# A nanobody against a bacterial virulence factor domain

A tryptophan sits on a strand of this target, a bacterial virulence factor domain-containing protein, offering a broad aromatic surface to a binder. Nearby run a helix rich in acidic residues and a loop bearing a phenylalanine. We follow a 125-residue nanobody as a script edits it against this site. All structures and binding outcomes here come from computational prediction, not from experiment.

Target sequence: MAQFTILYWQDIPSLVEARAGRKRAKIQLSDRFQELIDSVAMRKGLFGTDSYLEEWRKGSPEQCDGSPEEVARAVADDLEARYESIEAEAMAAAIAARKATNKSD

Starting nanobody: QVQLVESGGGLVQAGGSLRLSCAASGRTDSIRLMGWFRQAPGKEREFVAAIYLKSGSTYYADSVKGRFTISRDNAKNTVYLQMNSLKPEDTAVYYCAAGSLDTDSDDLPSYIVYWGQGTQVTVSS

Folding the sequences together gives this model.
């Protein structure tokens, strides 16, 4: 049994940490997740602001069978496999937010 | 720690082109993203274009897509903005920016953005 957490920017995952007792494992997701975060931040006008930093959050801890290394790998692989749906949801939300705040250009 | 120096601004006729350069110096090995923002008088600074130095991925504001191209020369730690089909509404001070993100070990990442001094672009009708 290991407990894992996911580090998010808004709803976009960035890093997986798993632990069991004194053992820990961390996996940084592939660069495309950080590129997505930056793309959304630029569209929302958050890039280079304190508001960008305020969007980082940790997800709720979850329990999973396996060592910390096995759990972190499994969670990271699942997130990587779902990248395209994560991207689509994040971009749709960014577009919707822009329409709600902008006049016509 | 990181210094950014823009060049290439100036006065140009509508429909013309300019190429901006931004050279980075100092602790450049931590920079992941470089780009351009612009600010016209009385307006807020707005995003123009960015490039990820490792992957080469590019991002553009809708208002410039198809007219502006961002590129990089990693050996020179320099990014370029090729601005074509310029319009009077492109008139602004253009700022280079560089982003550094540290996601190391602890709870929350630190994120640092470095800014250049700006270069004026004026597009006359």
């Amino acid at each position: 049994m290991a407990q894992f957490t996911i580090l998010y920017w808004q709803d976009i995952p960035s890093l997986v940490e798993a632990r069991a007792g004194r053992k820990r494992a961390k996996i940084q997701l592939s660069d495309r997740f950080q590129e997505l975060i930056d793309s959304v931040a630029m569209r929302k006008g958050l890039f280079g602001t304190d508001s960008y930093l305020e969007e980082w959050r940790k997800g709720s801890p979850e329990q999973c069978d396996g060592s910390p290394e096995e759990v972190a790998r499994a969670v990271a692989d699942d997130l990587e496999a779902r990248y395209e749906s994560i991207e689509a949801e994040a971009m749709a939300a960014a577009i919707a937010a822009r329409k709600a705040t902008n006049k016509s250009d | 720690q990181v210094q950014l120096v823009e060049s290439g601004g100036g006065l140009v006729q509508a429909g013309g082109s300019l190429r901006l350069s931004c050279a980075a110096s100092g602790r450049t090995d931590s920079i992941r993203l470089m780009g351009w923002f612009r600010q016209a008088p009385g307006k807020e600074r707005e995003f123009v274009a960015a490039i990820y130095l490792k992957s080469g991925s590019t991002y553009y504001a809708d208002s410039v897509k198809g007219r502006f191209t961002i590129s990089r020369d990693n050996a020179k730690n320099t990014v370029y903005l090729q601005m074509n089909s310029l319009k009077p509404e492109d008139t602004a001070v253009y700022y280079c920016a560089a982003g550094s993100l540290d996601t190391d070990s602890d709870d929350l990442p630190s994120y640092i953005v470095y800014w250049g001094q700006g270069t004026q672009v004026t597009v006359s009708s």

Residues are numbered sequentially along each chain, with no antibody numbering scheme. The nanobody's CDR1 and CDR2 loops face the target's helix around Glu35 and Asp38, while CDR3 reaches across the target's Trp56. Each mutant is made from, and compared with, the working design, meaning the best one up to that point.

## CDR3 and the target's tryptophan

The first mutant has arginine in place of Lys54 in CDR2 and tyrosine in place of Leu108 in CDR3. It is a poorer predicted binder. Lys54 starts out in a salt bridge with the target's Asp31, and Leu108 lies against the target's Trp56. The mutant cannot be placed reliably, so neither edit can be singled out.

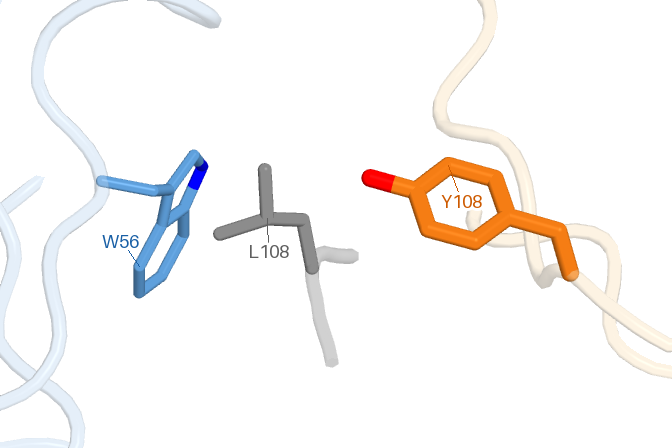
Tyrosine in place of Leu108, overlaid on the earlier pose, with the old side chain gray, the new one orange and the target's Trp56 blue. Each close-up shows one of several predicted models, with close polar atoms joined by dashes; some don't hold up in repeat predictions, and the text doesn't count them.

With arginine in place of Leu108 alone, binding is predicted to weaken. Again there is no trustworthy pose. A charged side chain may be a poor substitute for leucine's hydrophobic contact with the target's Trp56.

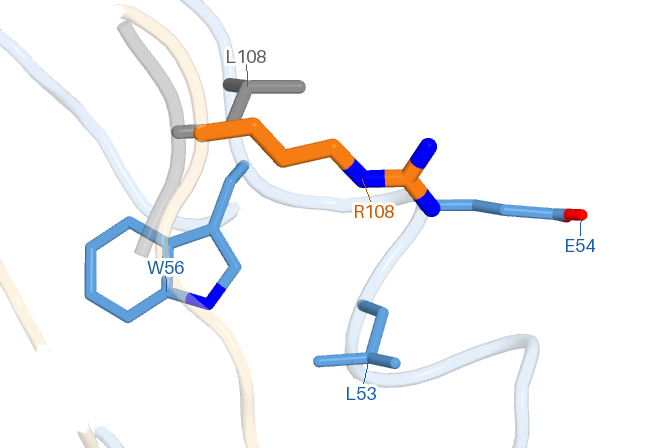
Arginine in place of Leu108, with the target's Leu53, Glu54 and Trp56.

Tyrosine in place of Leu101, also in CDR3, leaves predicted binding about the same. The leucine touches the target's Gln34 and Trp56. A ring could in principle cover the same surface, but its placement is too uncertain to tell.

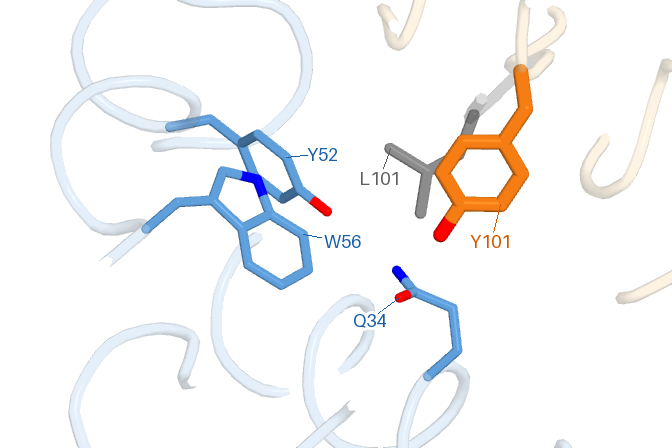
Tyrosine in place of Leu101, overlaid on the earlier pose, with the target's Gln34, Tyr52 and Trp56.

Next come methionine in place of Leu108 and phenylalanine in place of Val113, and predicted binding is essentially unchanged. Val113 sits late in CDR3, against the target's loop residues Phe47 and Gly48. Both edits preserve hydrophobic character, though no dependable pose shows what they touch. The starting nanobody remains the working design.

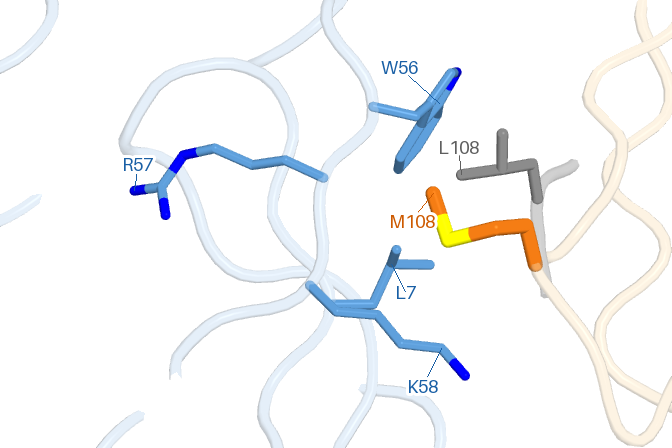
Methionine in place of Leu108, with the target's Leu7, Trp56, Arg57 and Lys58.

## The acidic helix and its neighbouring strands

One mutant combines tyrosine in place of Arg32 in CDR1, phenylalanine in place of Tyr52 in CDR2, and tyrosine in place of Thr103 in CDR3. The modelled interface improves, and all three edits enter the working design.

Arg32 forms a salt bridge with the target's Asp38; Tyr32 hydrogen-bonds to it instead and rests against both it and Gln34. The binder's Phe52 gives up a hydrogen bond to Asp38 but lies along that residue and Glu35. Where Thr103 only hydrogen-bonds to the target's Gln28, Tyr103 spreads over Leu7, Ser14, Leu15 and Gln28, with a hydrogen bond to Gln34 and a backbone one to Lys26. Covering more surface plausibly helps, but the credit belongs to the three together.

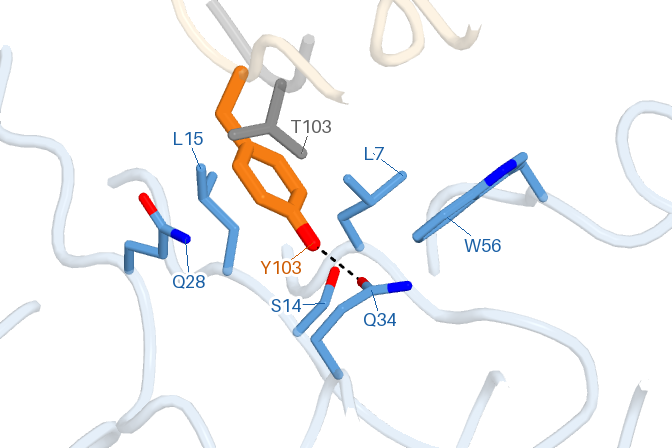
Tyrosine in place of Thr103, with the target's Leu7, Ser14, Leu15, Gln28, Gln34 and Trp56.

With arginine in place of Lys54 and arginine in place of Tyr59, both in CDR2, the nanobody is predicted to bind much more tightly. Arg54 keeps the salt bridge to the target's Asp31. Position 59 trades a contact with the target's Met42 for a salt bridge to Glu35 and a hydrogen bond to Ser39.

Arginine's long reach and multiple hydrogen-bond donors suit an acidic helix. The new pairing at 59 is a tempting explanation, although neither edit is tested alone. Both are carried forward.

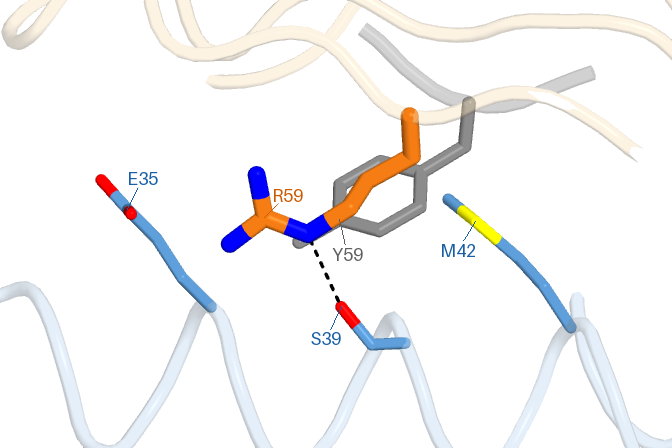
Arginine in place of Tyr59, with the target's Glu35, Ser39 and Met42.

## Along the length of CDR3

Asparagine in place of Leu101 makes little difference to predicted binding. A nonpolar contact with the target's Gln34 becomes a hydrogen bond, apparently an even trade. The working design keeps leucine.

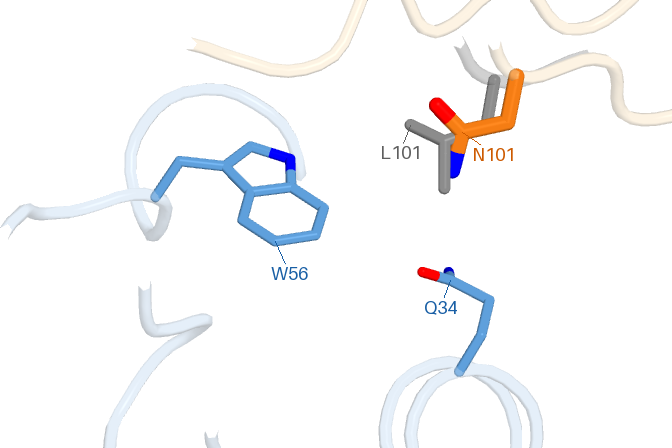
Asparagine in place of Leu101, with the target's Gln34 and Trp56.

Methionine in place of Leu108, this time by itself, yields a comparable predicted binder. It retains leucine's contact with the target's Trp56 and extends to Arg57 and Lys58. The extra reach brings no evident benefit, and the edit is not kept.

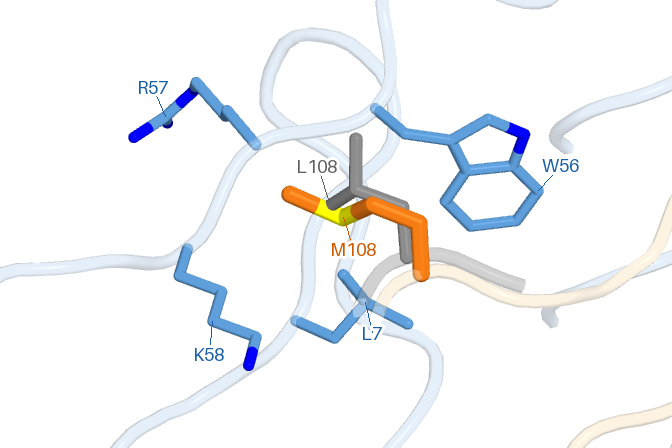
Methionine in place of Leu108, with the target's Leu7, Trp56, Arg57 and Lys58.

With serine in place of Tyr32, histidine in place of Tyr103 and asparagine in place of Asp106, the modelled interface deteriorates. Ser32 makes no lasting contact where tyrosine engages the target's Gln34 and Asp38. His103 retains only Gln28 from the broad patch under Tyr103. Asn106 loses a backbone hydrogen bond to the target's Lys58 and just grazes Arg24 and Lys26. The losses span both helix and strands, and any of them could contribute.

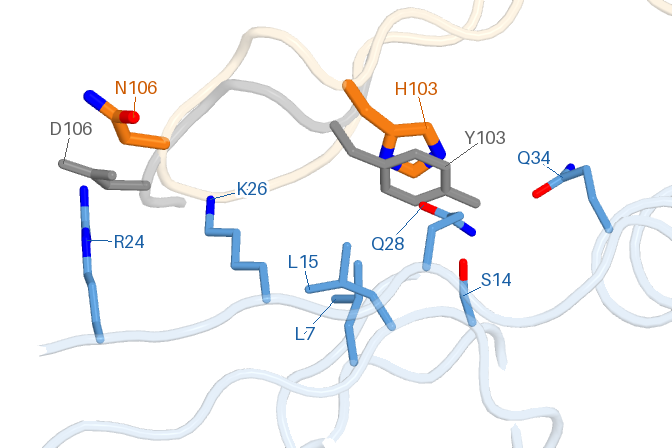
Histidine in place of Tyr103 and asparagine in place of Asp106, with target residues including Leu7, Leu15, Arg24, Lys26 and Gln28.

Another mutant carries asparagine in place of Tyr103, asparagine in place of Asp104 and alanine in place of Tyr111. Predicted binding holds roughly steady. Asn103 makes just a hydrogen bond to the target's Gln28, and position 104 remains marginal to Lys26. Ala111 hardly reaches the target's Tyr52 and Leu53, which Tyr111 leans against.

The contacts do not explain why removing two rings costs so little. Neither tyrosine appears indispensable in this combination, but the working design retains both.

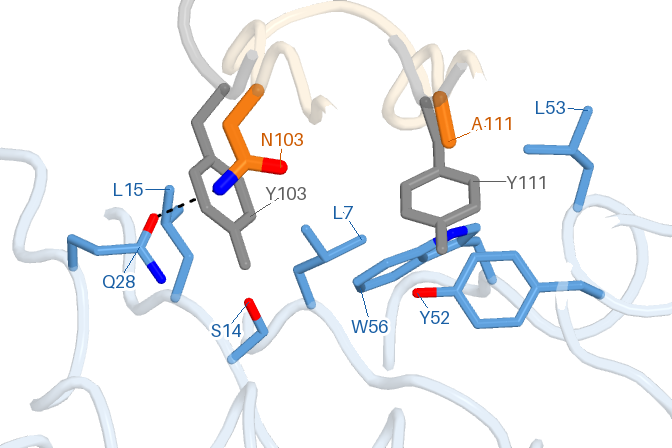
Asparagine in place of Tyr103 and alanine in place of Tyr111, with target residues including Leu7, Gln28, Tyr52 and Leu53.

## Around the target's phenylalanine loop

Arginine in place of Tyr111 gives a far poorer predicted binder. On paper it looks attractive: it still touches the target's Tyr52 and Leu53, and adds contact with Phe47, a hydrogen bond to Tyr52 and a salt bridge to Asp38. Meanwhile the binder's Val113 loses the target's Gly48. Perhaps burying a charge among these largely nonpolar residues costs more than the salt bridge repays.

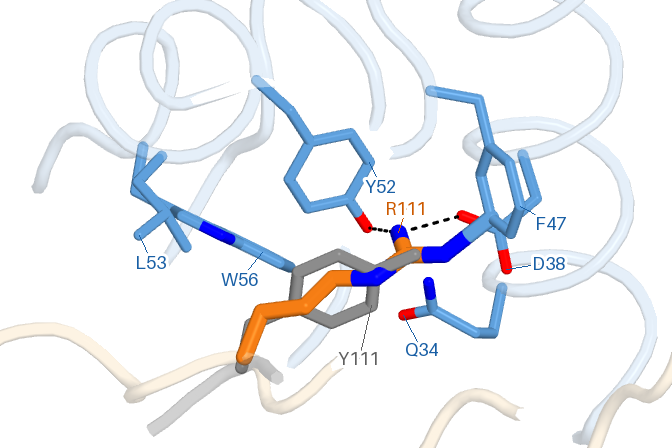
Arginine in place of Tyr111, with target residues including Asp38, Phe47, Tyr52 and Leu53.

Leucine in place of Val113 is predicted to strengthen binding. Valine touches the target's Phe47 and Gly48, whereas leucine touches only Gly48. Around it, the nanobody's framework gains contacts: its Phe37 meets the target's Gly48, and its own Phe47 meets the target's Phe47.

There are costs too. The binder's Leu33 loses the target's Asp38 and Met42, its Ala50 slips from Met42, and its Asp106 nears the like-charged Glu17. The longer side chain may settle the framework more snugly against the loop, though these mixed changes leave the cause uncertain. Leu113 joins the working design.

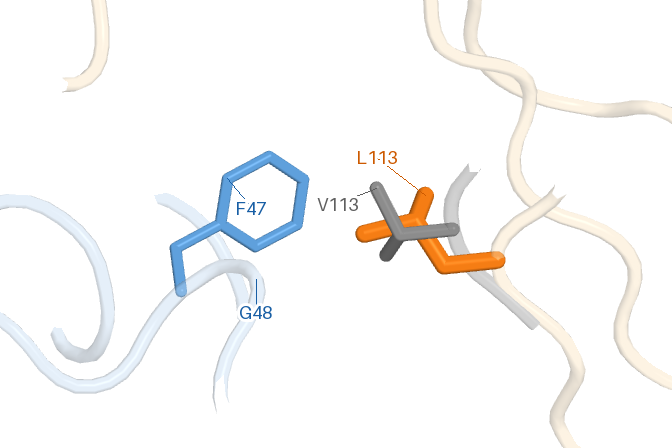
Leucine in place of Val113, with the target's Phe47 and Gly48.

With histidine in place of Arg54, asparagine in place of Ser55 and alanine in place of Tyr111, predicted binding weakens sharply. His54 still touches the target's Asp31 but forms no salt bridge. Asn55 preserves serine's hydrogen bond to the target's Glu35, while Ala111 again falls mostly short of Tyr52 and Leu53. Since alanine was tolerated in an earlier combination, suspicion falls on the lost salt bridge, without isolating it.

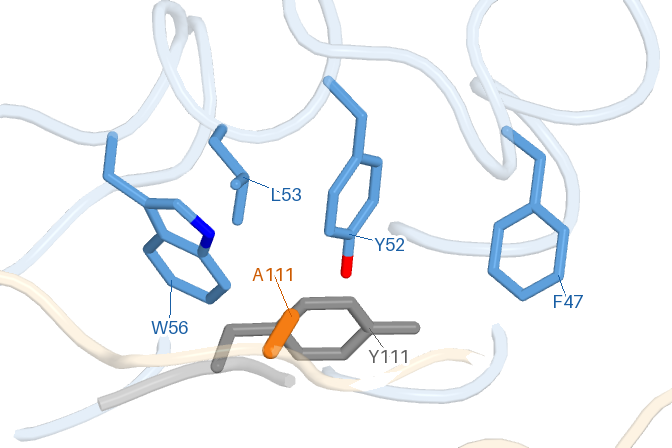
Alanine in place of Tyr111, with the target's Phe47, Tyr52, Leu53 and Trp56.

The mutant with methionine in place of Tyr111 is predicted to bind more weakly. Methionine keeps the target's Tyr52 but exchanges Leu53 for Phe47. Being hydrophobic is evidently not enough here. Losing Leu53 is an incomplete explanation, given the alanine tolerated earlier.

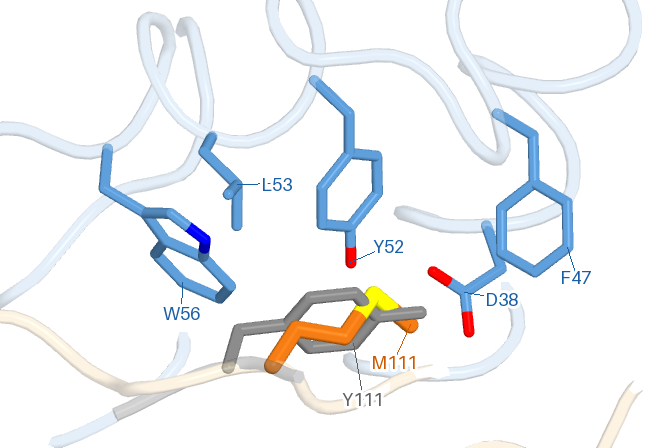
Methionine in place of Tyr111, with the target's Asp38, Phe47, Tyr52, Leu53 and Trp56.

Pairing lysine in place of Ala50 with leucine in place of Tyr111 makes the modelled interface deteriorate badly. Ala50, at the base of CDR2, only brushes the target's Met42, and Tyr111 contacts the target's Tyr52 and Leu53. The mutant has no reliable pose. A long, charged lysine may fit poorly beside methionine, but the leucine could also be responsible.

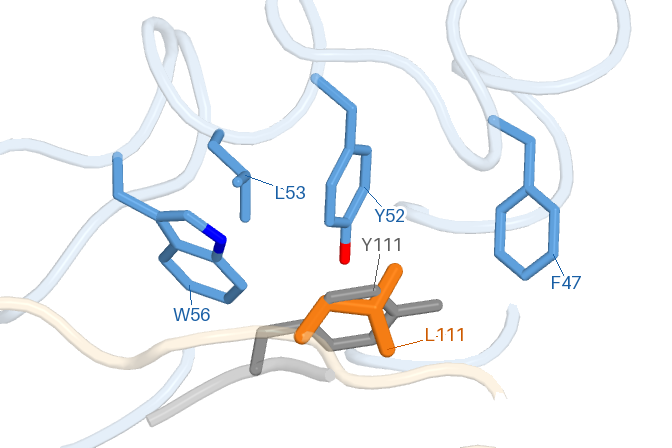
Leucine in place of Tyr111, with the target's Phe47, Tyr52, Leu53 and Trp56.

## Between the helix and the tryptophan

Lysine in place of Tyr32, together with tyrosine in place of Phe52, is predicted to weaken binding greatly. In the working design, the binder's Tyr32 hydrogen-bonds to the target's Gln34 and Asp38, and its Phe52 lies over Glu35 and Asp38. No convincing pose emerges for the mutant. Lysine might seem a natural partner for Asp38, but this pair suggests that the shape of the rings matters as well as charge.

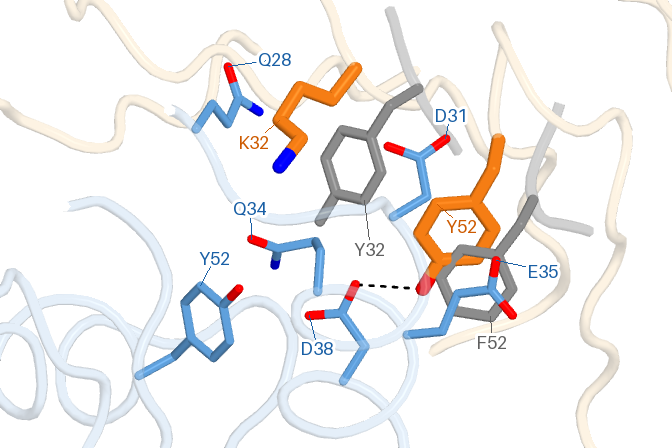
Lysine in place of Tyr32 and tyrosine in place of Phe52, with target residues including Gln34, Glu35 and Asp38.

Arginine in place of Tyr111 returns, now alongside Leu113, and is a poorer predicted binder than the working design. It again forms a salt bridge with the target's Asp38 and touches Phe47 and Tyr52, this time without tyrosine's contact to Leu53. In both backgrounds, the new charge pair fails to make up for the exchange.

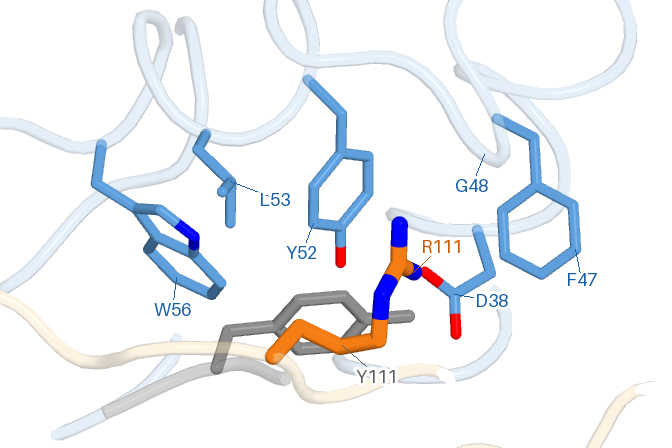
Arginine in place of Tyr111, with target residues including Asp38, Phe47, Tyr52 and Leu53.

With phenylalanine in place of Leu101 and valine in place of Pro109, the nanobody is predicted to bind more weakly. Both keep their target partners: Gln34 and Trp56 for position 101, Leu7 and Trp56 for 109. However, the binder's Asp106 loses its backbone hydrogen bond to Lys58, and its Leu108 loses Arg57. Proline's rigid ring may hold this stretch of CDR3 in shape, though the phenylalanine could also shift it.

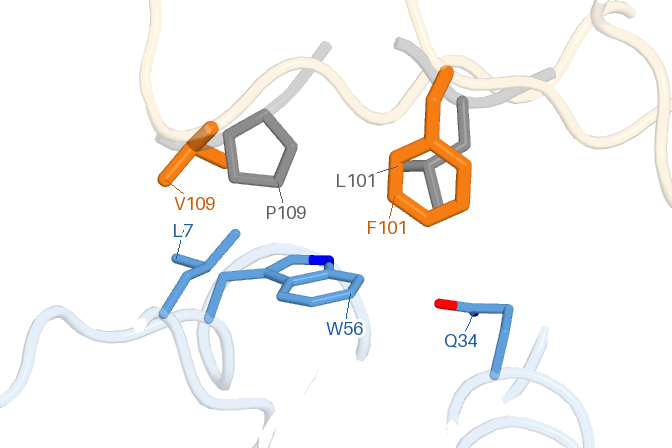
Phenylalanine in place of Leu101 and valine in place of Pro109, with the target's Leu7, Gln34 and Trp56.

Serine in place of Phe52, tryptophan in place of Leu101 and valine in place of Tyr111 together give a much poorer predicted binder. The edits remove rings from beside the target's Glu35 and Asp38 and from its Tyr52 and Leu53, while adding bulk by its Gln34 and Trp56. The pose is too uncertain to separate these effects.

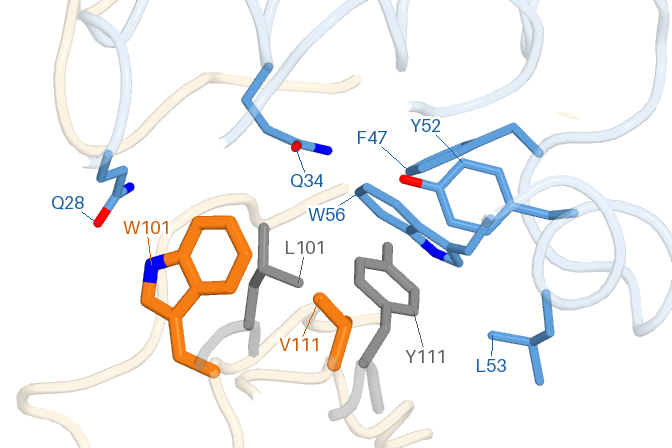
Tryptophan in place of Leu101 and valine in place of Tyr111, overlaid on the earlier pose, with target residues including Gln34, Tyr52, Leu53 and Trp56.

## The whole interface

The best design overall carries Tyr32, Phe52, Arg54, Arg59, Tyr103 and Leu113. It is predicted to bind far more tightly than the starting nanobody, and its interface is modelled with confidence.

Final nanobody: QVQLVESGGGLVQAGGSLRLSCAASGRTDSIYLMGWFRQAPGKEREFVAAIFLRSGSTRYADSVKGRFTISRDNAKNTVYLQMNSLKPEDTAVYYCAAGSLDYDSDDLPSYILYWGQGTQVTVSS

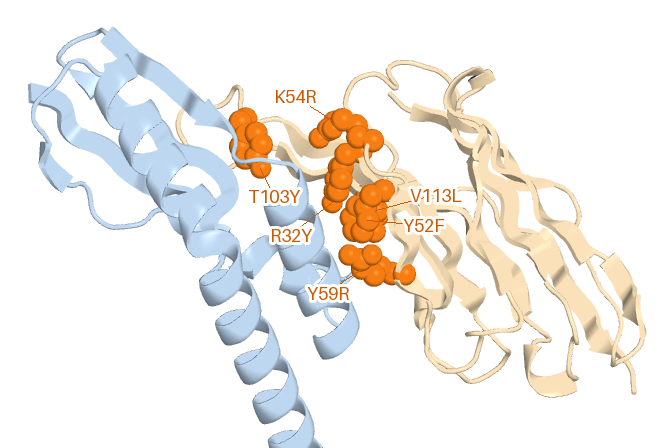
The final complex, with the target pale blue, the binder pale orange and side chains that differ from the start as orange spheres.

Along the target's acidic helix, the predictions favor rings and arginines, each chosen as part of a group of edits. The binder's Tyr32 hydrogen-bonds to Gln34 and Asp38, its Phe52 covers Glu35 and Asp38, and its Arg54 pairs with Asp31, with Ser55 bonding to Glu35. Arg59 meets the target's Ser39 and Met42, although its earlier salt bridge is absent from the final model.

Around the target's Trp56, they favor leucine or methionine at binder position 108 and keeping Pro109. Position 101 is more forgiving, accepting leucine, asparagine or tyrosine. The binder's Tyr103 covers the strands widely, though it can be replaced in at least one combination. By the target's loop, leucine is preferred to valine at 113, and no replacement tried improves on Tyr111.

The predictions argue against arginine at binder positions 108 and 111, and against methionine at 111. Less certainly, because the edits come in groups, they discourage removing the rings at 32 and 52, giving up the positive charge at 54, or putting lysine at 50. On this target, positive charge appears useful where CDR2 faces the acidic helix, while the aromatic patches favor uncharged partners.